The target is a BLUF domain-containing protein from Halochromatium glycolicum.

Target sequence: MMIDLIALLYLSSAADSLTEGDLNDILQSSRTNNRQNGITGVLCSGGGHFIQVLEGPQREVLKSYLCILDDRRHKDCQLIGITPLRNRVFKDWAMGHVDVAPERMLERRKSLIDCLYDQHASNGPELIQIMQSLIQGSTR

Starting binder sequence: SRSDYRKQYIKLLFEEAKEHFRERRNGRKARALRQLYRVFRRDAGKDFDFIELVELLIEFLKRR

Folding the sequences together gives this model.
């Protein structure tokens, strides 16, 4: 199979109230791991909640996600989707960061959860469009 | 068809994994398995090969 590049999109929440130091630690750890494993992605944060995308080789992305499930800094992890990619959406970011107003974060999370349980939901193209929308605004 | 055969194989792998963890104290691992299976069911039949994903999941979930 020629396709080994995938994207994985998931939601989570901070285990406790998120401090600036906790967020910086999460970003630093993600960037270090991602550089080592050929992973790119973005983390959206707001109101103590996260939306994350990981892109990269299928094996490395899956290993990273499974490790995140064991990480005490996250809770209530919910996988939204996995899709093959032809090209990376976030190709120069080991982990980009988007700070999102809490009310907008709640709206985005609800939309993604509704999409997960919609039997008529679109497949890969819709997921890619959602990923692209995450970086609208100020990505750092 | 070959596509149908692969889908059936993956389904059997998930069923085996579910039975393996049903009677154990592995709630987090069982949740991870259910989440992955839900995504597989929604996206099954697309150009995505889930065999390696399922094998990695099972390997990880069996790790101490």
């Amino acid at each position: 199979m020629m396709i080994d590049l995938i994207a994985l999109l998931y939601l989570s929440s901070a285990a406790d109230s998120l401090t600036e130091g906790d967020l910086n630690d999460i970003l630093q750890s993600s960037r270090t791991n991602n550089r080592q494993n050929g992973i790119t992605g973005v983390l959206c944060s707001g109101g103590g909640h996260f939306i994350q995308v990981l892109e990269g080789p299928q094996r490395e992305v899956l290993k990273s996600y499974l490790c995140i499930l064991d990480d005490r800094r996250h809770k209530d992890c919910q996988l939204i989707g996995i899709t093959p990619l032809r090209n990376r959406v976030f190709k120069d970011w080991a982990m980009g960061h988007v700070d999102v107003a809490p009310e907008r974060m709640l709206e985005r999370r609800k939309s993604l959860i509704d999409c997960l349980y919609d039997q008529h939901a679109s497949n890969g193209p819709e997921l890619i469009q959602i990923m692209q929308s995450l970086i609208q605004g100020s990505t750092r | 068809s070959r596509s149908d055969y692969r889908k059936q194989y993956i389904k059997l792998l998930f069923e085996e994994a579910k039975e393996h963890f049903r009677e154990r104290r592995n709630g987090r691992k069982a949740r991870a398995l259910r989440q992955l299976y839900r995504v597989f069911r929604r996206d099954a039949g697309k150009d995505f090969d889930f065999i390696e994903l399922v094998e990695l999941l099972i390997e990880f979930l069996k790790r101490r």

All structures and binding outcomes here are computed predictions, not measurements.

The first design makes the replacement L53I in the binder's third helix, and predicted binding is stronger. Leucine rests against the target's L62, while isoleucine also reaches Q58 and I82. Branching nearer the backbone seems to suit this largely nonpolar patch. This design becomes the parent, the one that new replacements are made in and compared with.

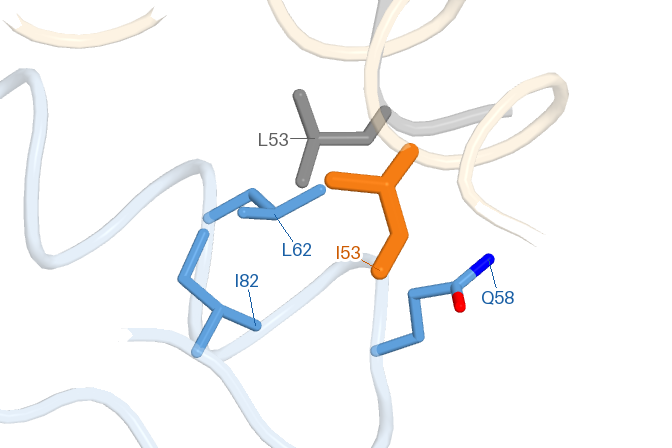
L53I near target Q58, L62 and I82, with the old side chain gray, the new one orange and target residues blue. These views use one predicted model apiece and draw its polar contacts as dashes; a bond that most other predictions lack is treated as absent in the text.

V39L, in the second helix, ranks lower than the parent. Valine lies against L79 on a target strand, and with leucine the binder has no reliable placement. The longer side chain may not fit so close to the strand.

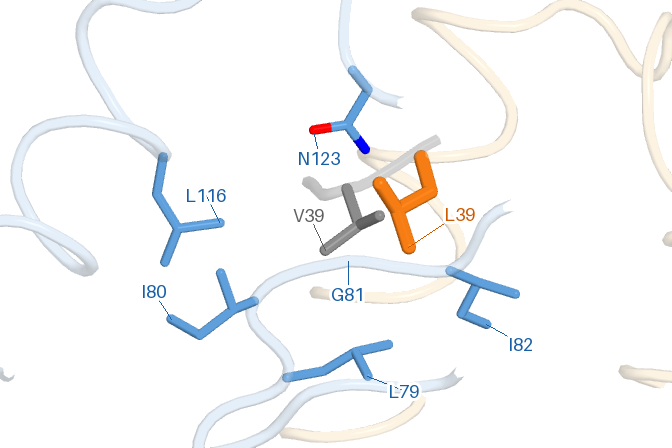
V39L beside target L79, I80, G81 and I82.

With I53Y, predicted binding is much weaker. Isoleucine fits among the target's Q58, L62 and I82, whereas tyrosine leaves the complex uncertain. A site that accepts leucine and isoleucine probably lacks room for a ring with a polar tip.

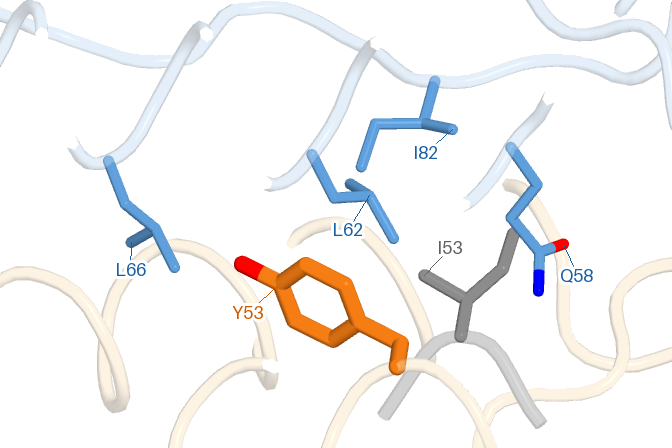
I53Y with target Q58, L62, L66 and I82.

Q35T and L57I together rank far lower. In the parent, Q35 hydrogen-bonds to the backbone of target C77 and touches Q78, while L57 meets target L62 and L66. No dependable binding arrangement emerges for the pair. Threonine may be too short for that hydrogen bond, but either replacement could be responsible.

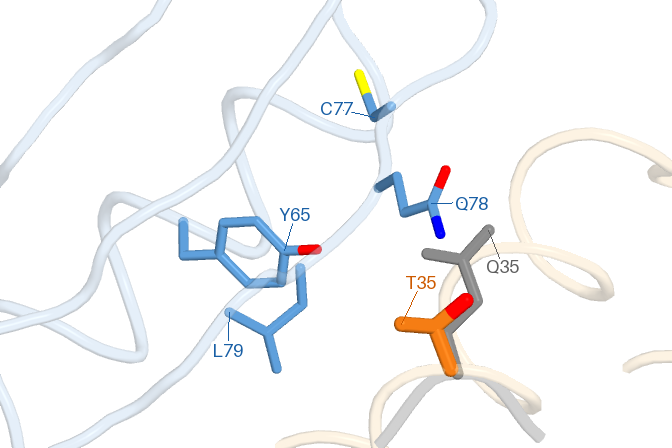
Q35T near target Y65, C77, Q78 and L79.

Predicted binding is weaker with L61I, in the third helix. Leucine touches the target's L66, but isoleucine makes no consistent contact, and binder L57 loses target L62. Gains elsewhere, including a salt bridge from binder E59 to target R59, do not compensate. Leucine's shape may be what lets it reach.

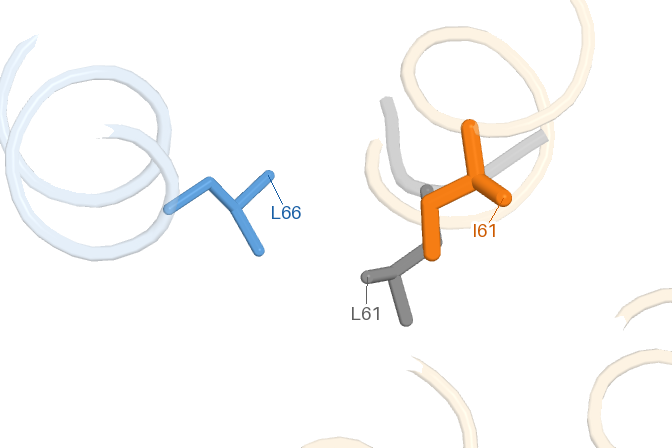
L61I and target L66.

R38S, in the second helix, ranks far below the parent. Arginine lies against the target's L116 and Y117, and with serine the binder's position becomes unclear. Arginine's long chain offers nonpolar surface as well as charge, which little serine probably cannot supply.

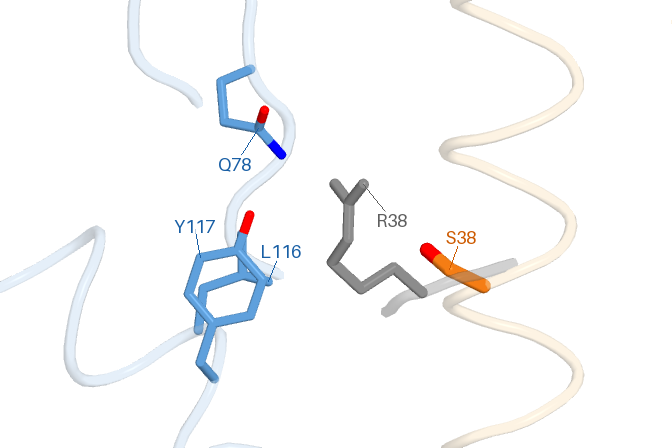
R38S with target Q78, L116 and Y117.

The next design carries F60Y and ranks lower. Phenylalanine lies along a target helix, touching R59, L62, K63 and L66, while tyrosine keeps only K63 and L66. The added hydroxyl may push the ring away from its earlier seat.

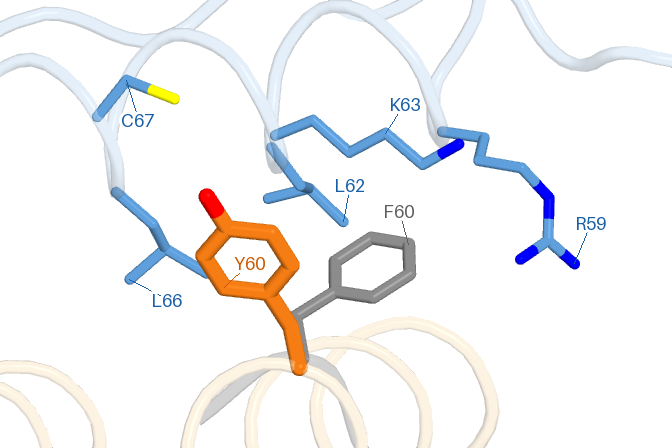
F60Y alongside target R59, L62, K63, L66 and C67.

F48L, in the loop between the second and third helices, gives weaker predicted binding. Phenylalanine touches the target's P84, and leucine adds I82 and T83. However, binder L56, L57 and F60 lose contact with target Q58, L62 and R59, respectively. The local gain may come at the third helix's expense.

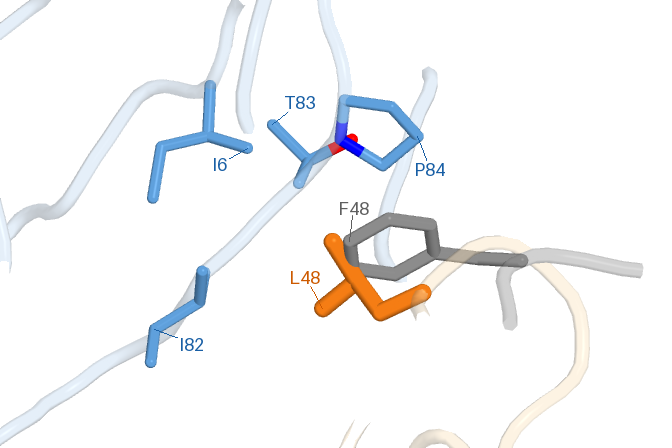
F48L near target I6, I82, T83 and P84.

Combining R28D with D43L, both in the second helix, ranks lower. The parent's R28 hydrogen-bonds to the backbone of target L69, and D43 only grazes target I82. The new complex cannot be modelled with confidence. Aspartate at 28 cannot donate that bond and might be repelled by target D70, though the paired replacements leave the cause open.

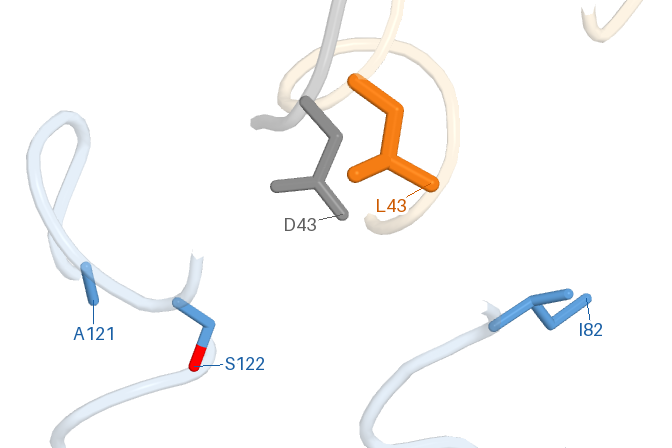
D43L laid onto the parent's pose, near target I82, A121 and S122.

For F48R, predicted binding is weaker. The phenylalanine ring meets the target's P84, while arginine yields no trustworthy placement. A flexible, charged side chain is plausibly a poor partner for proline's nonpolar ring.

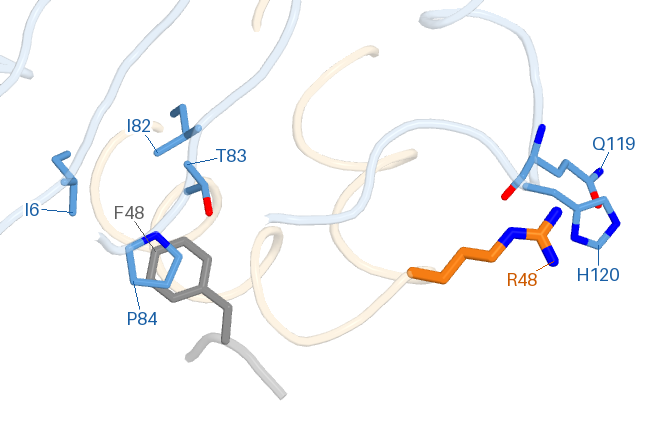
F48R laid onto the parent's pose, near target I6, I82, T83 and P84.

L56Q, in the third helix, ranks about level with the parent and is not kept. Leucine touches the target's Q58, R59 and L62. Glutamine preserves the R59 and L62 contacts and hydrogen-bonds to Q58, so this partly polar site appears to accept either chemistry.

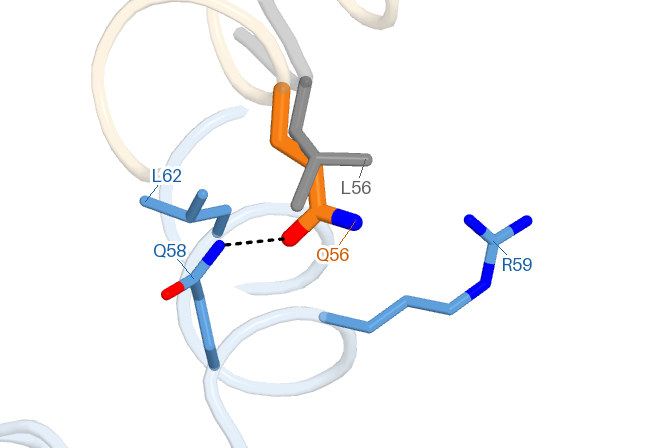
L56Q with target Q58, R59 and L62.

With L57F, predicted binding is much stronger. Leucine touches the target's L62 and L66, whereas phenylalanine meets Y65 and L66. The second helix gains too: R28 forms a salt bridge with target D70, and R31 and Q35 hydrogen-bond to the target backbone at C77 and L79, respectively. The larger ring probably fills the space beside Y65 and helps seat both helices. This design is the new parent.

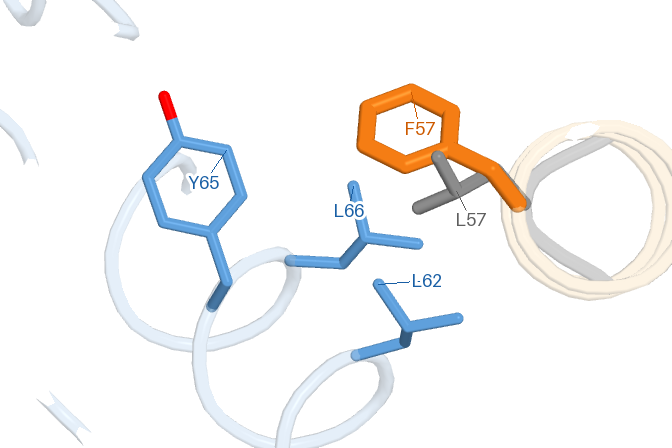
L57F with target L62, Y65 and L66.

L61R ranks far lower. Leucine's contact with target L66 disappears, arginine finds no lasting partner, and the binder shifts. Binder K29 takes over from R28 in pairing with target D70, while R31 loses target C77 and R38 loses target L116. As with isoleucine here, giving up the leucine contact seems costly.

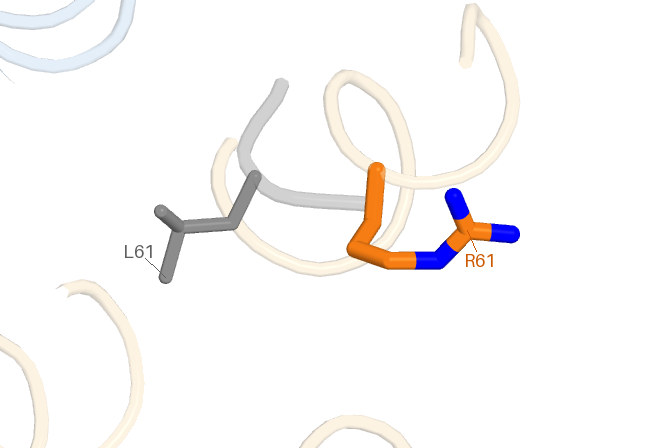
L61R with the old binder laid onto the new pose, and no target residue close enough to draw.

The pair R38W and I53L gives much weaker predicted binding. Tryptophan keeps arginine's contacts with target L116 and Y117 and adds a hydrogen bond to the L116 backbone. Leucine at 53 holds target I82 but trades Q58 for L62, and binder K46 and E52 lose target N123 and Q58, respectively. Undoing the first replacement may contribute, but these contacts do not explain so large a drop.

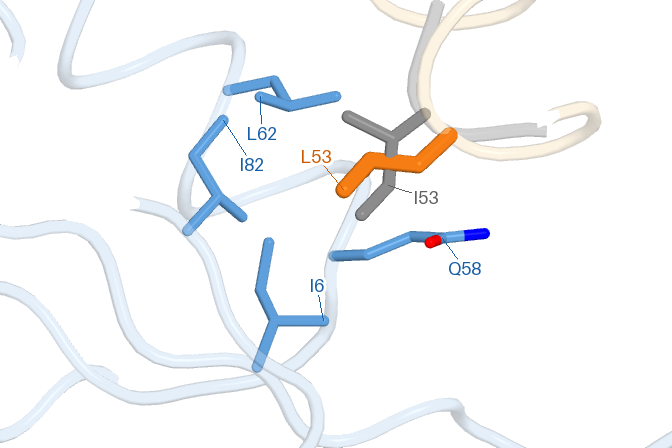
I53L near target I6, Q58, L62 and I82.

A design with A32L and L36A, both in the second helix, ranks lower. Leucine at 32 firms up alanine's faint contact with target L69, but alanine at 36 only brushes target Y65 and L79, where leucine sat against L79. The binder shifts, bringing its F40 onto target L62, L79 and I82, while R31 and Q35 lose their bonds to the target's C77 backbone. A gap at 36 could be the cause, though neither replacement is tried alone.

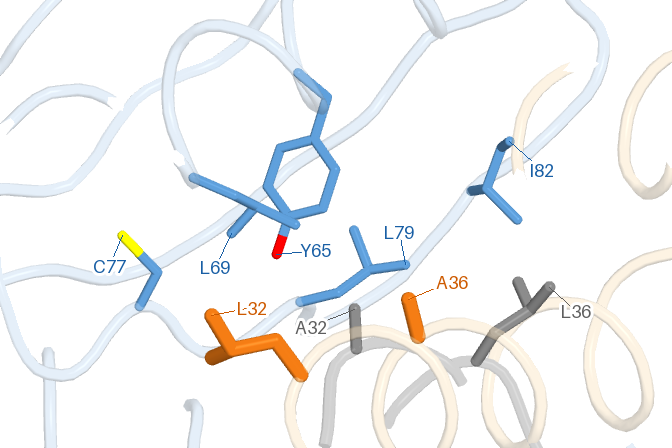
L36A and A32L with target Y65, L69, C77, L79 and I82.

A32V together with F48I gives stronger predicted binding. Valine settles against target L69, which alanine hardly reaches, and isoleucine keeps phenylalanine's contact with target P84. Binder V39, I53 and F57 gain target I80, I6 and L62, respectively, although some other contacts lapse, including L56 with target L62. Better filling beside L69 is a plausible reason, but the credit cannot be divided. Both replacements pass into the new parent.

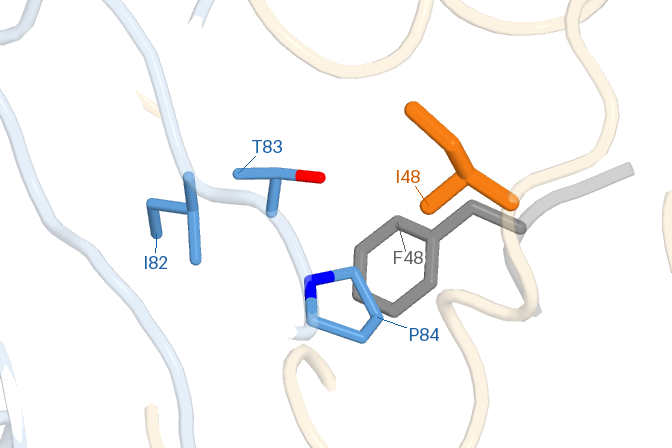
F48I beside target I82, T83 and P84.

V32I leaves the ranking essentially unchanged, so valine stays. Both side chains touch target L69, while binder I53 loses target I6 and F57 loses target L62 and I82. The extra carbon appears to offer no net benefit.

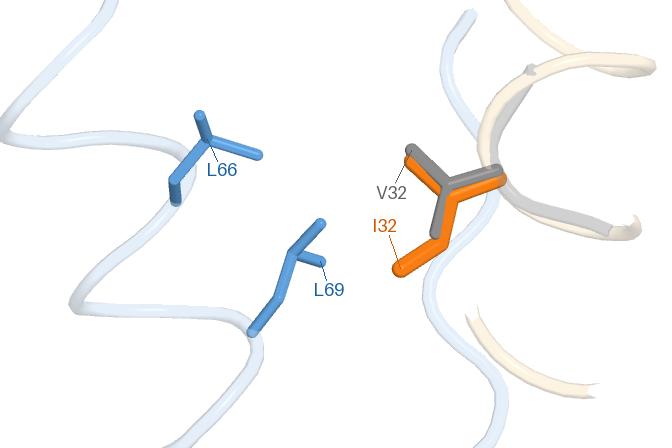
V32I near target L66 and L69.

With I48T, predicted binding is much weaker. Isoleucine rests on target P84, but threonine has no stable contact. The binder moves, separating its L36, V39 and E52 from target L79, I80 and Q58, respectively. Threonine branches like isoleucine but is smaller and polar, which suggests that this loop needs enough nonpolar surface to stay anchored.

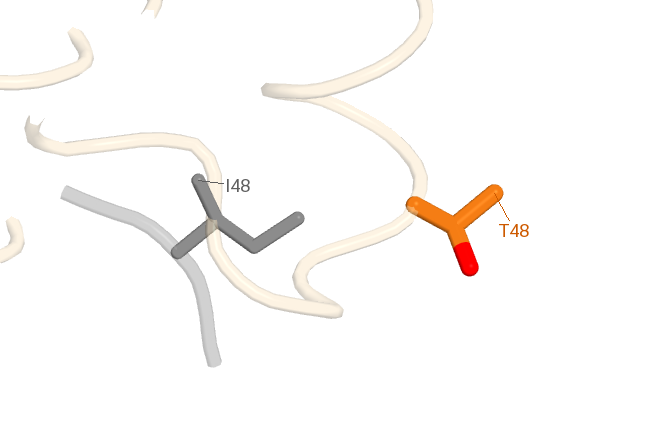
I48T with the old binder laid onto the new pose, and no target residue close enough to draw.

The best design overall carries A32V, F48I, L53I and L57F. It ranks far higher than the start, and its interface is predicted with confidence.

Final binder sequence: SRSDYRKQYIKLLFEEAKEHFRERRNGRKARVLRQLYRVFRRDAGKDIDFIEIVELFIEFLKRR

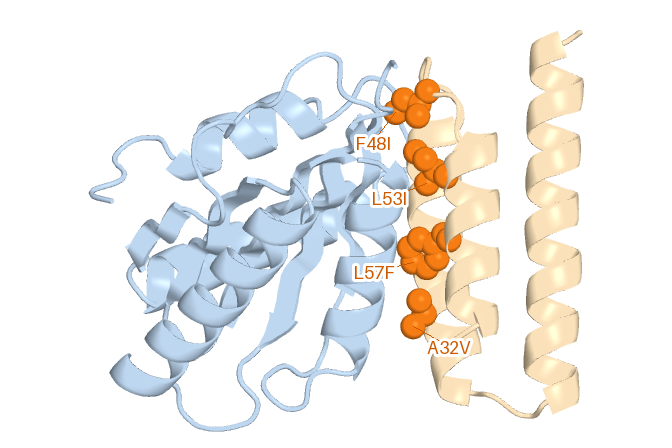
The final complex, with the target pale blue, the binder pale orange and side chains that differ from the start as orange spheres.

For this target, the predictions favor a closely fitted nonpolar center. Binder position 57 does best with phenylalanine against the target's L62, Y65, L66 and I82, the largest single gain. Position 53 prefers isoleucine near target I6, I82 and P84, and position 60 prefers phenylalanine along target R59, L62 and K63. Valine at 39 and leucine at 36 cover target L79. Valine or isoleucine at 32 meets target L69, and isoleucine at 48 meets target P84, though the benefit of those two positions is seen only jointly. Leucine is also favored at 61, despite having no clear contact in the final model.

Around that center, the predictions favor keeping long polar side chains. Binder R28 pairs with target D70, while R31, Q35 and R42 hydrogen-bond to the target backbone between C77 and I80, and R38 lies against target L116 and Y117. Of these, only R38 is replaced alone, so the others' roles rest mainly on modelled contacts. Position 56 tolerates leucine or glutamine. The predictions argue against extra bulk at 39 or 53, a hydroxyl on the ring at 60, serine at 38, and polar or charged side chains at 48 and 61.